Researcher: The target is a MarR family transcriptional regulator from Alphaproteobacteria.

Its sequence is: MTQPTDKQLATLGAAFNTFTRRYKLADALGPEKPLNELDKQALFYVAEHPECGPSDIARFLAVPHTTISSATDRLAKRGLLKRTRPEEDRRAVALDLSDEGRRRVEGFLAAYRELHLRMLQPLSTAERDAFVGMITKIVYDEG

The starting minibinder is: MSKAEEISKALFEEFLNFYAEKKEKFSGLTPEKVEKQAKRILESYDEPDFDPDFYYEQYSNILGQLKNDKDYEEAKIELKERFDKIIEKIKS

Backbone model:
């Protein structure tokens, strides 16, 4: 198997920079006050894992626990996150989205769906299937 | 006015000046929409959690409308330099 060409590597790098820029712009044009990337990722994690603990988020994002404590404090202060303490272990913290947090996540996902639609628009049906298959292979390769 | 609030307002004004200098290179946004988004960034100020890198990142996201990658990367670097000078001046 031959190595990827320098042109292929450069094209890939430029393409990913462009996609990153478009996602950031979509966030910037949203109707809500902006969130930093860490807070947004923490919010998305809680959306996927109701009643998770801060340690779960810290492990998933590979950041220090104190960093997540700050992020969850900011999210709770903004009314996006709820914190409760289970009766079984009052020292533990369980995290859930508030109603506003859920609406905010749905807003992000709607904006990203629109971006994904535009991304795939120039591709034929066959090209879309191939592209999604290749991206899935790249992202979830067990390597 | 706290130094954090002074910094946030100064960065807002500097970004609007910076955008005006570069506007011919942007596409897709009207000046009114850029100002509206910049104002949202200014209004997200919260003194206990003040972080000037947050403002740099958010204003940089608006630069995503620049037409090519080189202009985008150069603009980010220039904006950072202007912001750093403002922050140093106010904190000194």
């Amino acid at each position: 198997m031959t190595q990827p060409t320098d042109k292929q590597l450069a094209t890939l790098g430029a393409a990913f920079n462009t996609f990153t820029r478009r996602y950031k712009l979509a966030d910037a044009l949203g109707p809500e006050k902006p969130l930093n990337e860490l807070d947004k990722q923490a919010l998305f994690y809680v959306a996927e894992h109701p009643e998770c603990g801060p340690s779960d988020i810290a492990r998933f994002l590979a950041v220090p626990h104190t960093t997540i404590s700050s992020a969850t404090d900011r999210l709770a202060k903004r009314g996006l996150l709820k914190r409760t303490r289970p009766e079984e272990d009052r020292r533990a913290v369980a995290l859930d989205l508030s109603d506003e947090g859920r609406r905010r996540v749905e807003g992000f996902l709607a904006a990203y769906r629109e971006l994904h639609l535009r991304m795939l628009q120039p591709l034929s049906t066959a090209e879309r299937d191939a592209f999604v298959g290749m991206i899935t292979k790249i992202v979830y390769d067990e390597g | 006015m706290s130094k954090a609030e002074e910094i946030s307002k100064a960065l807002f004004e500097e970004f609007l000046n910076f955008y005006a200098e570069k506007k011919e290179k942007f596409s897709g946004l009207t000046p009114e929409k850029v100002e509206k988004q910049a104002k949202r960034i200014l209004e997200s100020y919260d003194e206990p959690d003040f972080d000037p890198d947050f403002y740099y990142e958010q204003y940089s996201n608006i630069l995503g409308q620049l037409k090519n990658d080189k202009d985008y990367e150069e603009a980010k670097i220039e904006l950072k330099e202007r912001f750093d000078k403002i922050i140093e001046k106010i904190k000194s």

Modeller: All structures and binding changes here are computed predictions, not laboratory measurements.

Researcher: What does F54E do to the binder?

Modeller: Phe54, in helix 3, rests against target Pro34 and Asn36. Predicted binding is weaker with glutamate, so the starting design remains the parent. No reliable pose emerges, but a charged side chain probably replaces the ring's packing poorly.

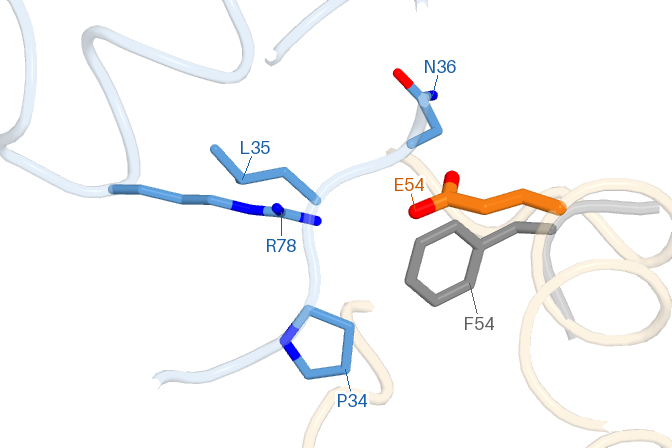
F54E near target Pro34 and Asn36, with the old side chain gray, the new one orange and target residues blue. Only one of the repeated predictions is pictured each time, with dashes for its possible hydrogen bonds; the text goes by what most predictions agree on, which may be fewer bonds.

Researcher: And Q37A, in helix 2?

Modeller: Binder Gln37 lies against target Ala28 and Leu29, hydrogen bonding to the latter's backbone. Predicted binding is far stronger, and this variant becomes the parent. Alanine only grazes those residues, which suggests that glutamine's bulk costs more than its hydrogen bond returns.

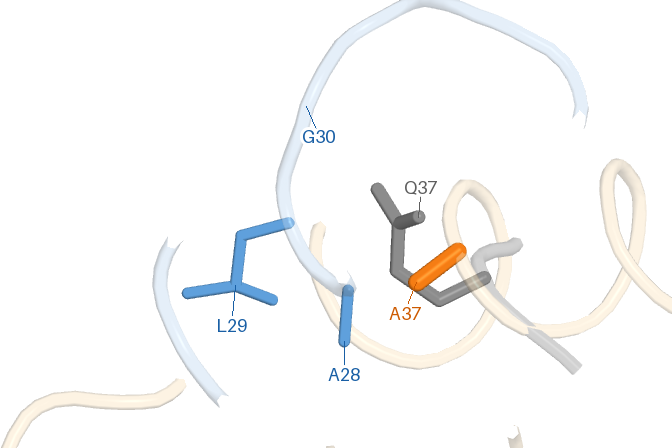
Q37A beside target Ala28, Leu29 and Gly30.

Researcher: What about G64Q, in helix 3?

Modeller: The parent's Gly64 lightly touches target Arg21 and Leu25. The substitution is expected to reduce affinity, so glycine stays. Glutamine packs against both and hydrogen bonds to the Arg21 backbone, so the contacts do not explain the loss.

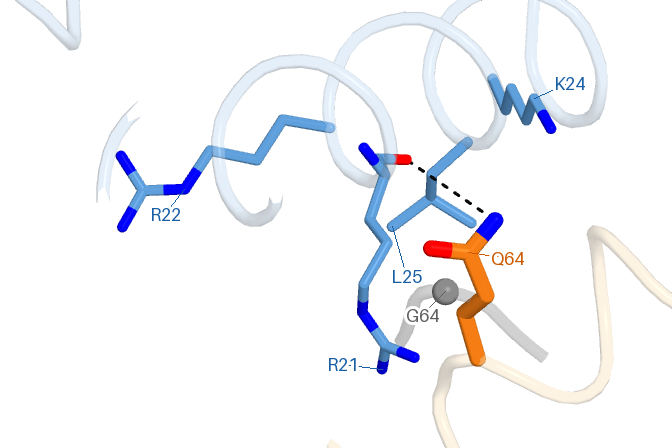
G64Q near target Arg21 and Leu25.

Researcher: How does A37S+E47P+Q65G fare?

Modeller: Binder Ala37 grazes target Ala28 and Leu29, loop residue Glu47 forms salt bridges with target Lys33 and Arg78, and Gln65 rests on target Leu25. Together the substitutions are expected to enhance affinity, and all three carry forward. Ser37 hydrogen bonds to the Ala28 backbone, Pro47 has no lasting target contact, and Gly65 hardly reaches Leu25. Elsewhere, binder Glu43 gains a backbone hydrogen bond to Lys33 and Ser44 meets target Pro34, while Asp49 loses its packing against target Arg74. Serine may help by bonding while staying small, but no substitution can be credited alone.

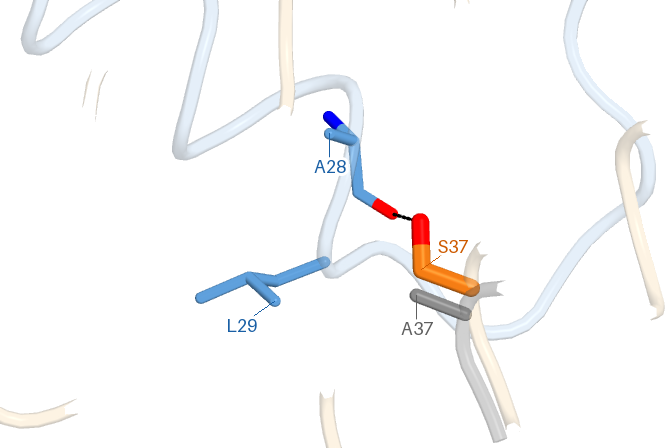
A37S beside target Ala28 and Leu29.

Researcher: What happens with S44V+E57K+Q58L?

Modeller: Binder Ser44 and Gln58 both contact target Pro34, and Glu57 sits near the like-charged target Glu37. Predicted binding is far weaker, and the parent is kept. Lysine might seem a better neighbor for Glu37, but without a dependable pose or separate variants, the cause is unresolved.

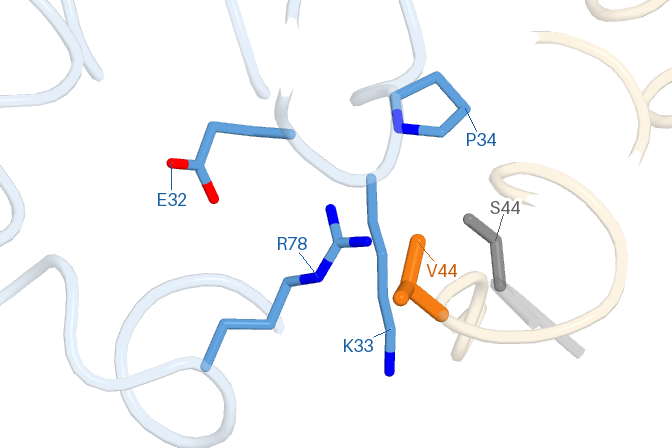
S44V laid onto the parent's pose, near target Lys33 and Pro34.

Researcher: And L66M, in the loop after helix 3?

Modeller: Binder Leu66 hydrogen bonds through its backbone to target Arg21. Predicted binding is essentially unchanged, and leucine stays. Methionine makes the same bond, probably because it needs no particular side chain.

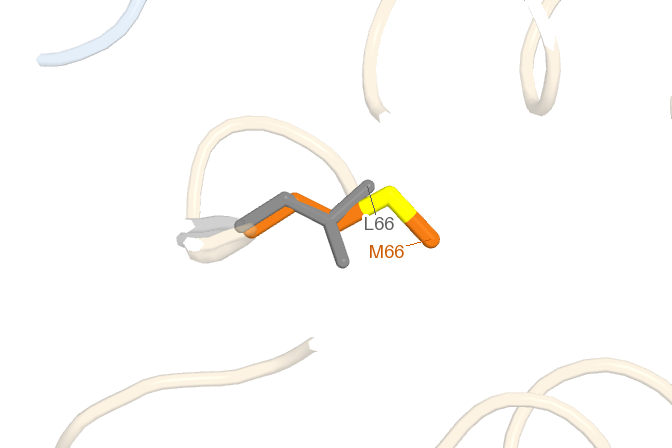
L66M, with no target residue close enough to draw.

Researcher: What does R40F do in helix 2?

Modeller: Binder Arg40 lies along a target loop, touching Pro31 and Glu32 and hydrogen bonding to the Gly30 backbone. Phenylalanine is expected to reduce affinity and is not kept. It packs against Pro31, Glu32 and Lys33, but its ring cannot donate that hydrogen bond, a plausible cause. Binder Glu43 and Ser44 also lose their hold on this loop.

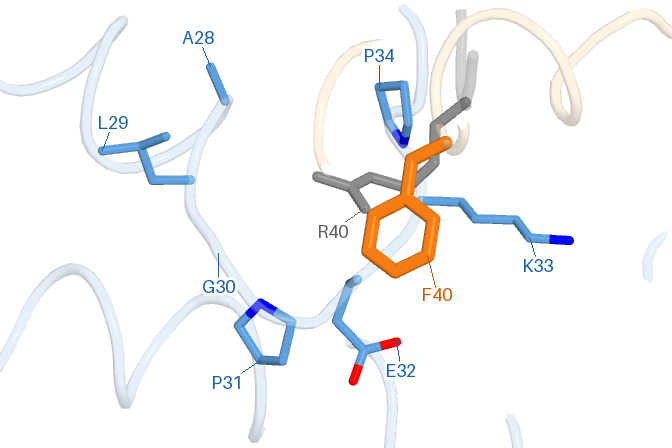
R40F alongside target Gly30, Pro31, Glu32 and Lys33.

Researcher: How about N61L, in helix 3?

Modeller: Binder Asn61 sits against target Lys24. Expected affinity is about the same, so the parent stands. Leucine keeps that contact and adds target Ala28, perhaps offset by the loss of binder Glu43's backbone bond to target Lys33.

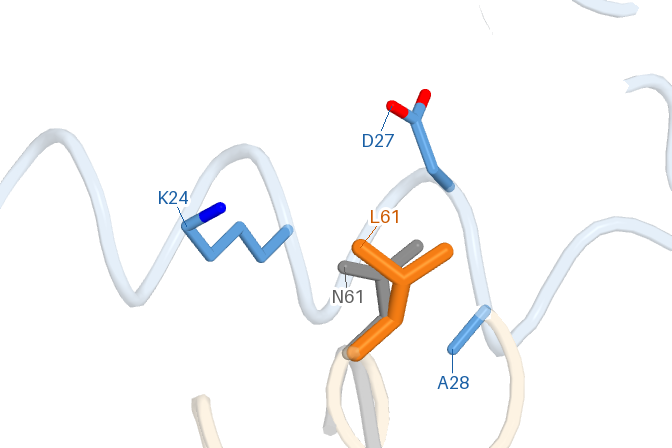
N61L near target Lys24, Asp27 and Ala28.

Researcher: What comes of R40E+I41F+F54V?

Modeller: Binder Arg40 holds the target loop from Gly30 to Glu32, Ile41 grazes target Pro34, and Phe54 covers Pro34 and Asn36. This variant is expected to reduce affinity greatly and is set aside. Phe41 packs against Pro34, but Glu40 has no stable contact and Val54 only brushes Asn36. Binder Ser44 shifts from Pro34 to target Lys33, Glu43 loses its backbone bond, and Lys67 gains one to target Arg21. Losing both the arginine and the ring at 54 probably outweighs the gains.

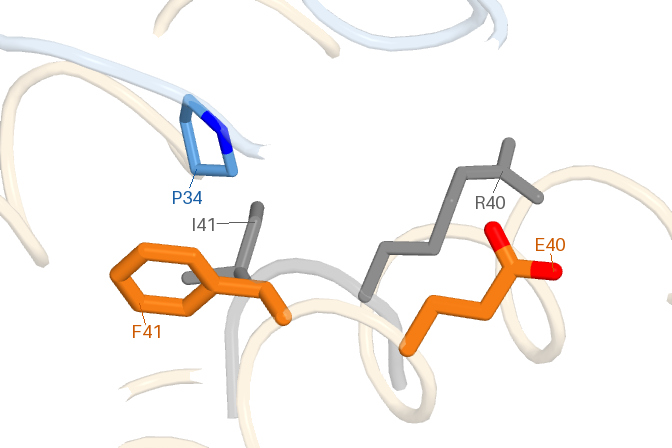
R40E+I41F near target Pro34, with the old binder laid onto the new pose.

Researcher: And D49S+Q58V+D69N?

Modeller: Binder Asp49 just reaches target Arg74, Gln58 contacts target Pro34, and Asp69 forms a salt bridge with target Arg21. Predicted binding is much weaker, so none carries forward. No trustworthy pose results. Removing two acids near target arginines may contribute, as may shortening residue 58.

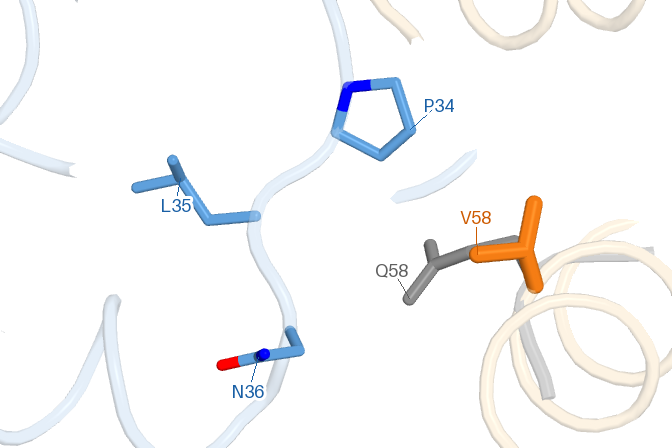
Q58V laid onto the parent's pose, near target Pro34, Leu35 and Asn36.

Researcher: What about S37V+N68Q+Y72E?

Modeller: Binder Ser37 bonds to the backbone of target Ala28, while Asn68 brushes target Arg21 and Tyr72 leans on it. Predicted binding is far weaker, and the parent is retained. The pose is uncertain, though losing serine's hydroxyl or tyrosine's ring could each matter.

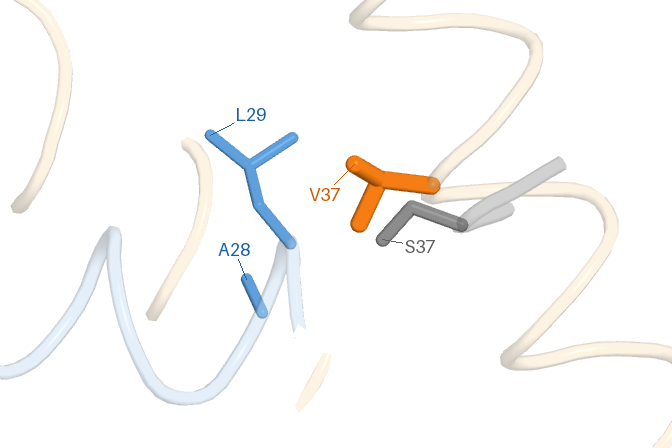
S37V beside target Ala28 and Leu29.

Researcher: What does P48D do, in the loop after helix 2?

Modeller: Binder Pro48 makes no persistent contact with the target. Aspartate is expected to enhance affinity, and this variant becomes the parent. Asp48 forms a salt bridge with target Lys77, and its neighbor Asp49 now packs and pairs with target Arg74. An acidic loop likely suits this basic patch, and removing proline may let it settle there.

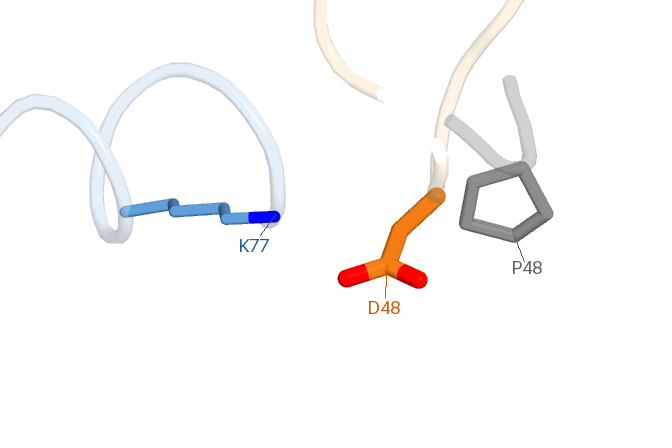
P48D beside target Lys77.

Researcher: And D69Y, in helix 4?

Modeller: Binder Asp69 pairs its charge with target Arg21. Predicted binding holds about level, and aspartate stays. Tyrosine lies against target Asn17 and Arg21, which may compensate for losing both the salt bridge and binder Leu66's backbone bond.

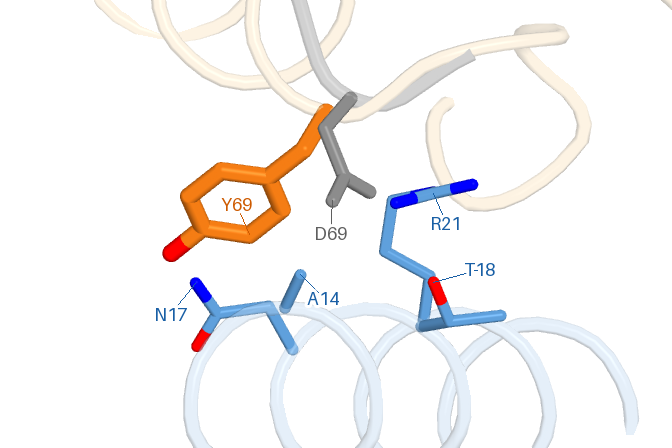
D69Y near target Asn17 and Arg21.

Researcher: How does L29I compare?

Modeller: The binder's Leu29, in a loop, touches Leu25 and Leu29 of the target. No appreciable change in affinity is expected, so leucine remains. Isoleucine keeps only the contact with target Leu29, apparently enough for a similarly hydrophobic side chain.

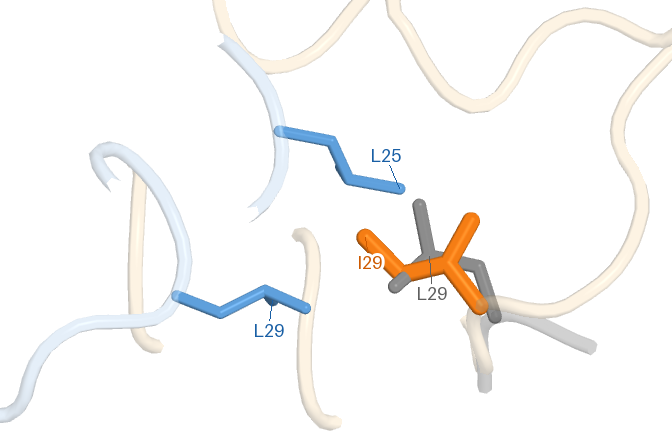
Binder L29I beside target Leu25 and Leu29.

Researcher: What happens with N61E?

Modeller: Binder Asn61 still rests on target Lys24. With glutamate, predicted binding is weaker, and the substitution is dropped. The Lys24 contact survives, but the new negative charge sits near target Asp27, so repulsion is the likely reason.

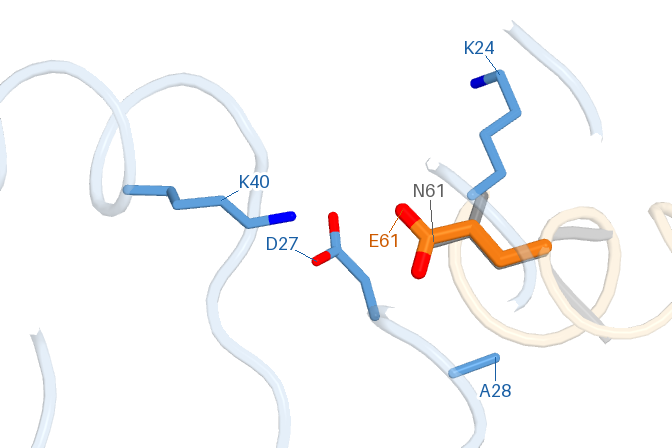
N61E near target Lys24 and Asp27.

Researcher: And R40M+D49E+Y72R?

Modeller: Binder Arg40 bonds to target Gly30 and touches Pro31 and Glu32, Asp49 pairs with target Arg74, and Tyr72 leans on target Arg21. The combination is expected to reduce affinity, leaving the parent in place. Met40 packs along the loop without the hydrogen bond, Glu49 preserves the salt bridge, and Arg72 puts a like charge against Arg21. Binder Ser44 regains target Pro34, but Leu66 and Asp69 lose their bonds to Arg21, as does Gln58 to the backbone of target Leu35. Repulsion and lost polar contacts may share the blame.

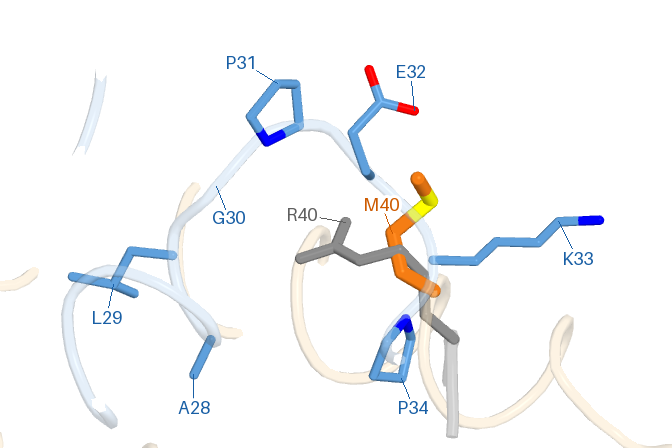
R40M alongside target Gly30, Pro31, Glu32 and Lys33.

Researcher: What about S37F?

Modeller: Binder Ser37 hydrogen bonds to the backbone of target Ala28. Predicted binding is weaker, so serine stays. Phenylalanine trades that bond for packing, while binder Arg40 gains a bond to the Ala28 backbone and Ser44 touches target Pro34. As with glutamine here, a large side chain seems to fit poorly.

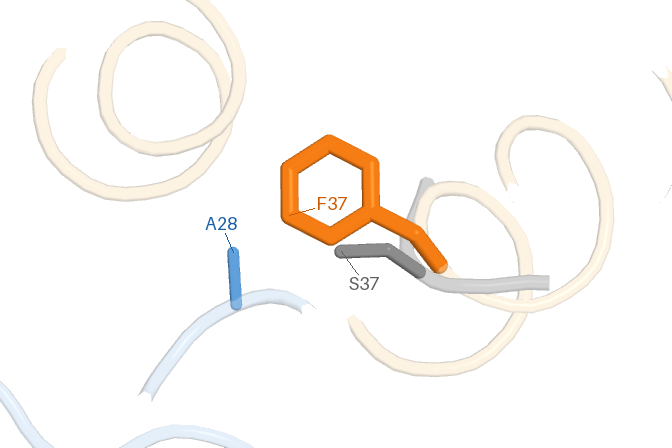
S37F beside target Ala28.

Researcher: And N61Y?

Modeller: Binder Asn61 contacts target Lys24. Expected affinity is much the same, and asparagine is kept. Tyrosine also rests on Lys24, suggesting, as leucine does, that this site accepts varied neutral side chains.

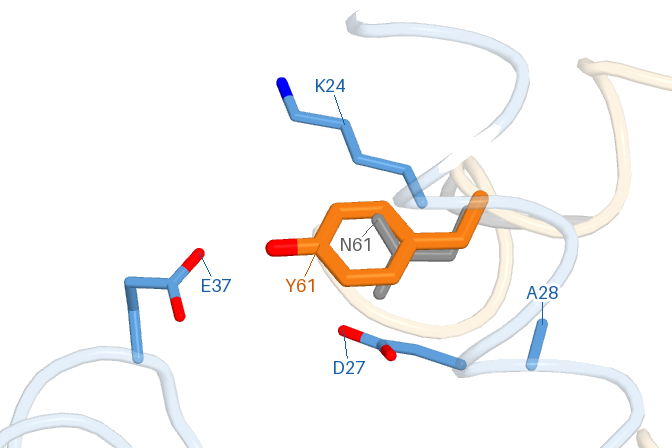
N61Y near target Lys24, Asp27 and Ala28.

Researcher: Which design comes out best overall?

Modeller: The parent carrying Q37S+E47P+P48D+Q65G relative to the start. Its predicted binding is far stronger than the starting design's, and its interface is modelled with confidence.

Its sequence is: MSKAEEISKALFEEFLNFYAEKKEKFSGLTPEKVEKSAKRILESYDPDDFDPDFYYEQYSNILGGLKNDKDYEEAKIELKERFDKIIEKIKS

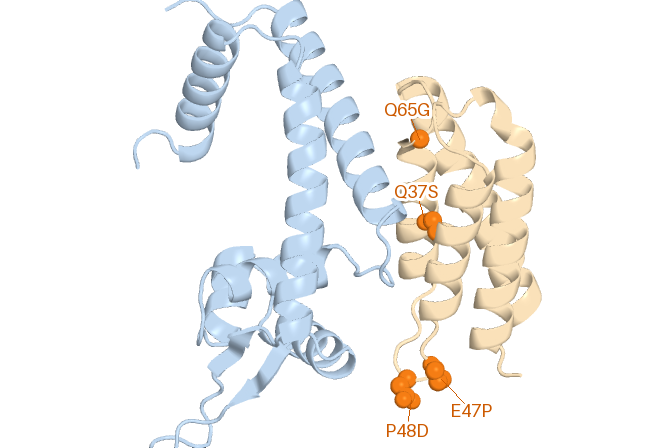
The final complex, with the target pale blue, the binder pale orange and side chains that differ from the start as orange spheres.

Researcher: What does this target want from a binder?

Modeller: The predictions favor a small residue, alanine or serine, at binder position 37, facing target Ala28. They also favor an acidic binder loop, with Asp46 and Asp48 pairing with target Lys77, and Asp49 with target Arg74.

Along the target loop from Gly30 to Asn36, they favor binder Arg40 for its hydrogen bond and Phe54 for its packing. Binder Glu43, Glu57 and Gln58 add contacts there, though none is changed alone. Target Arg21 is held by the binder's backbone at 64 and 66, by Tyr72, and by aspartate or tyrosine at 69. Binder position 29 accepts leucine or isoleucine, and 61 accepts several neutral residues.

The predictions disfavor bulk at 37, phenylalanine at 40, glutamate at 54 or 61, and glutamine at 64. Charged residues at 72 and hydrophobic ones at 58 also look risky, but that evidence comes only from combined substitutions.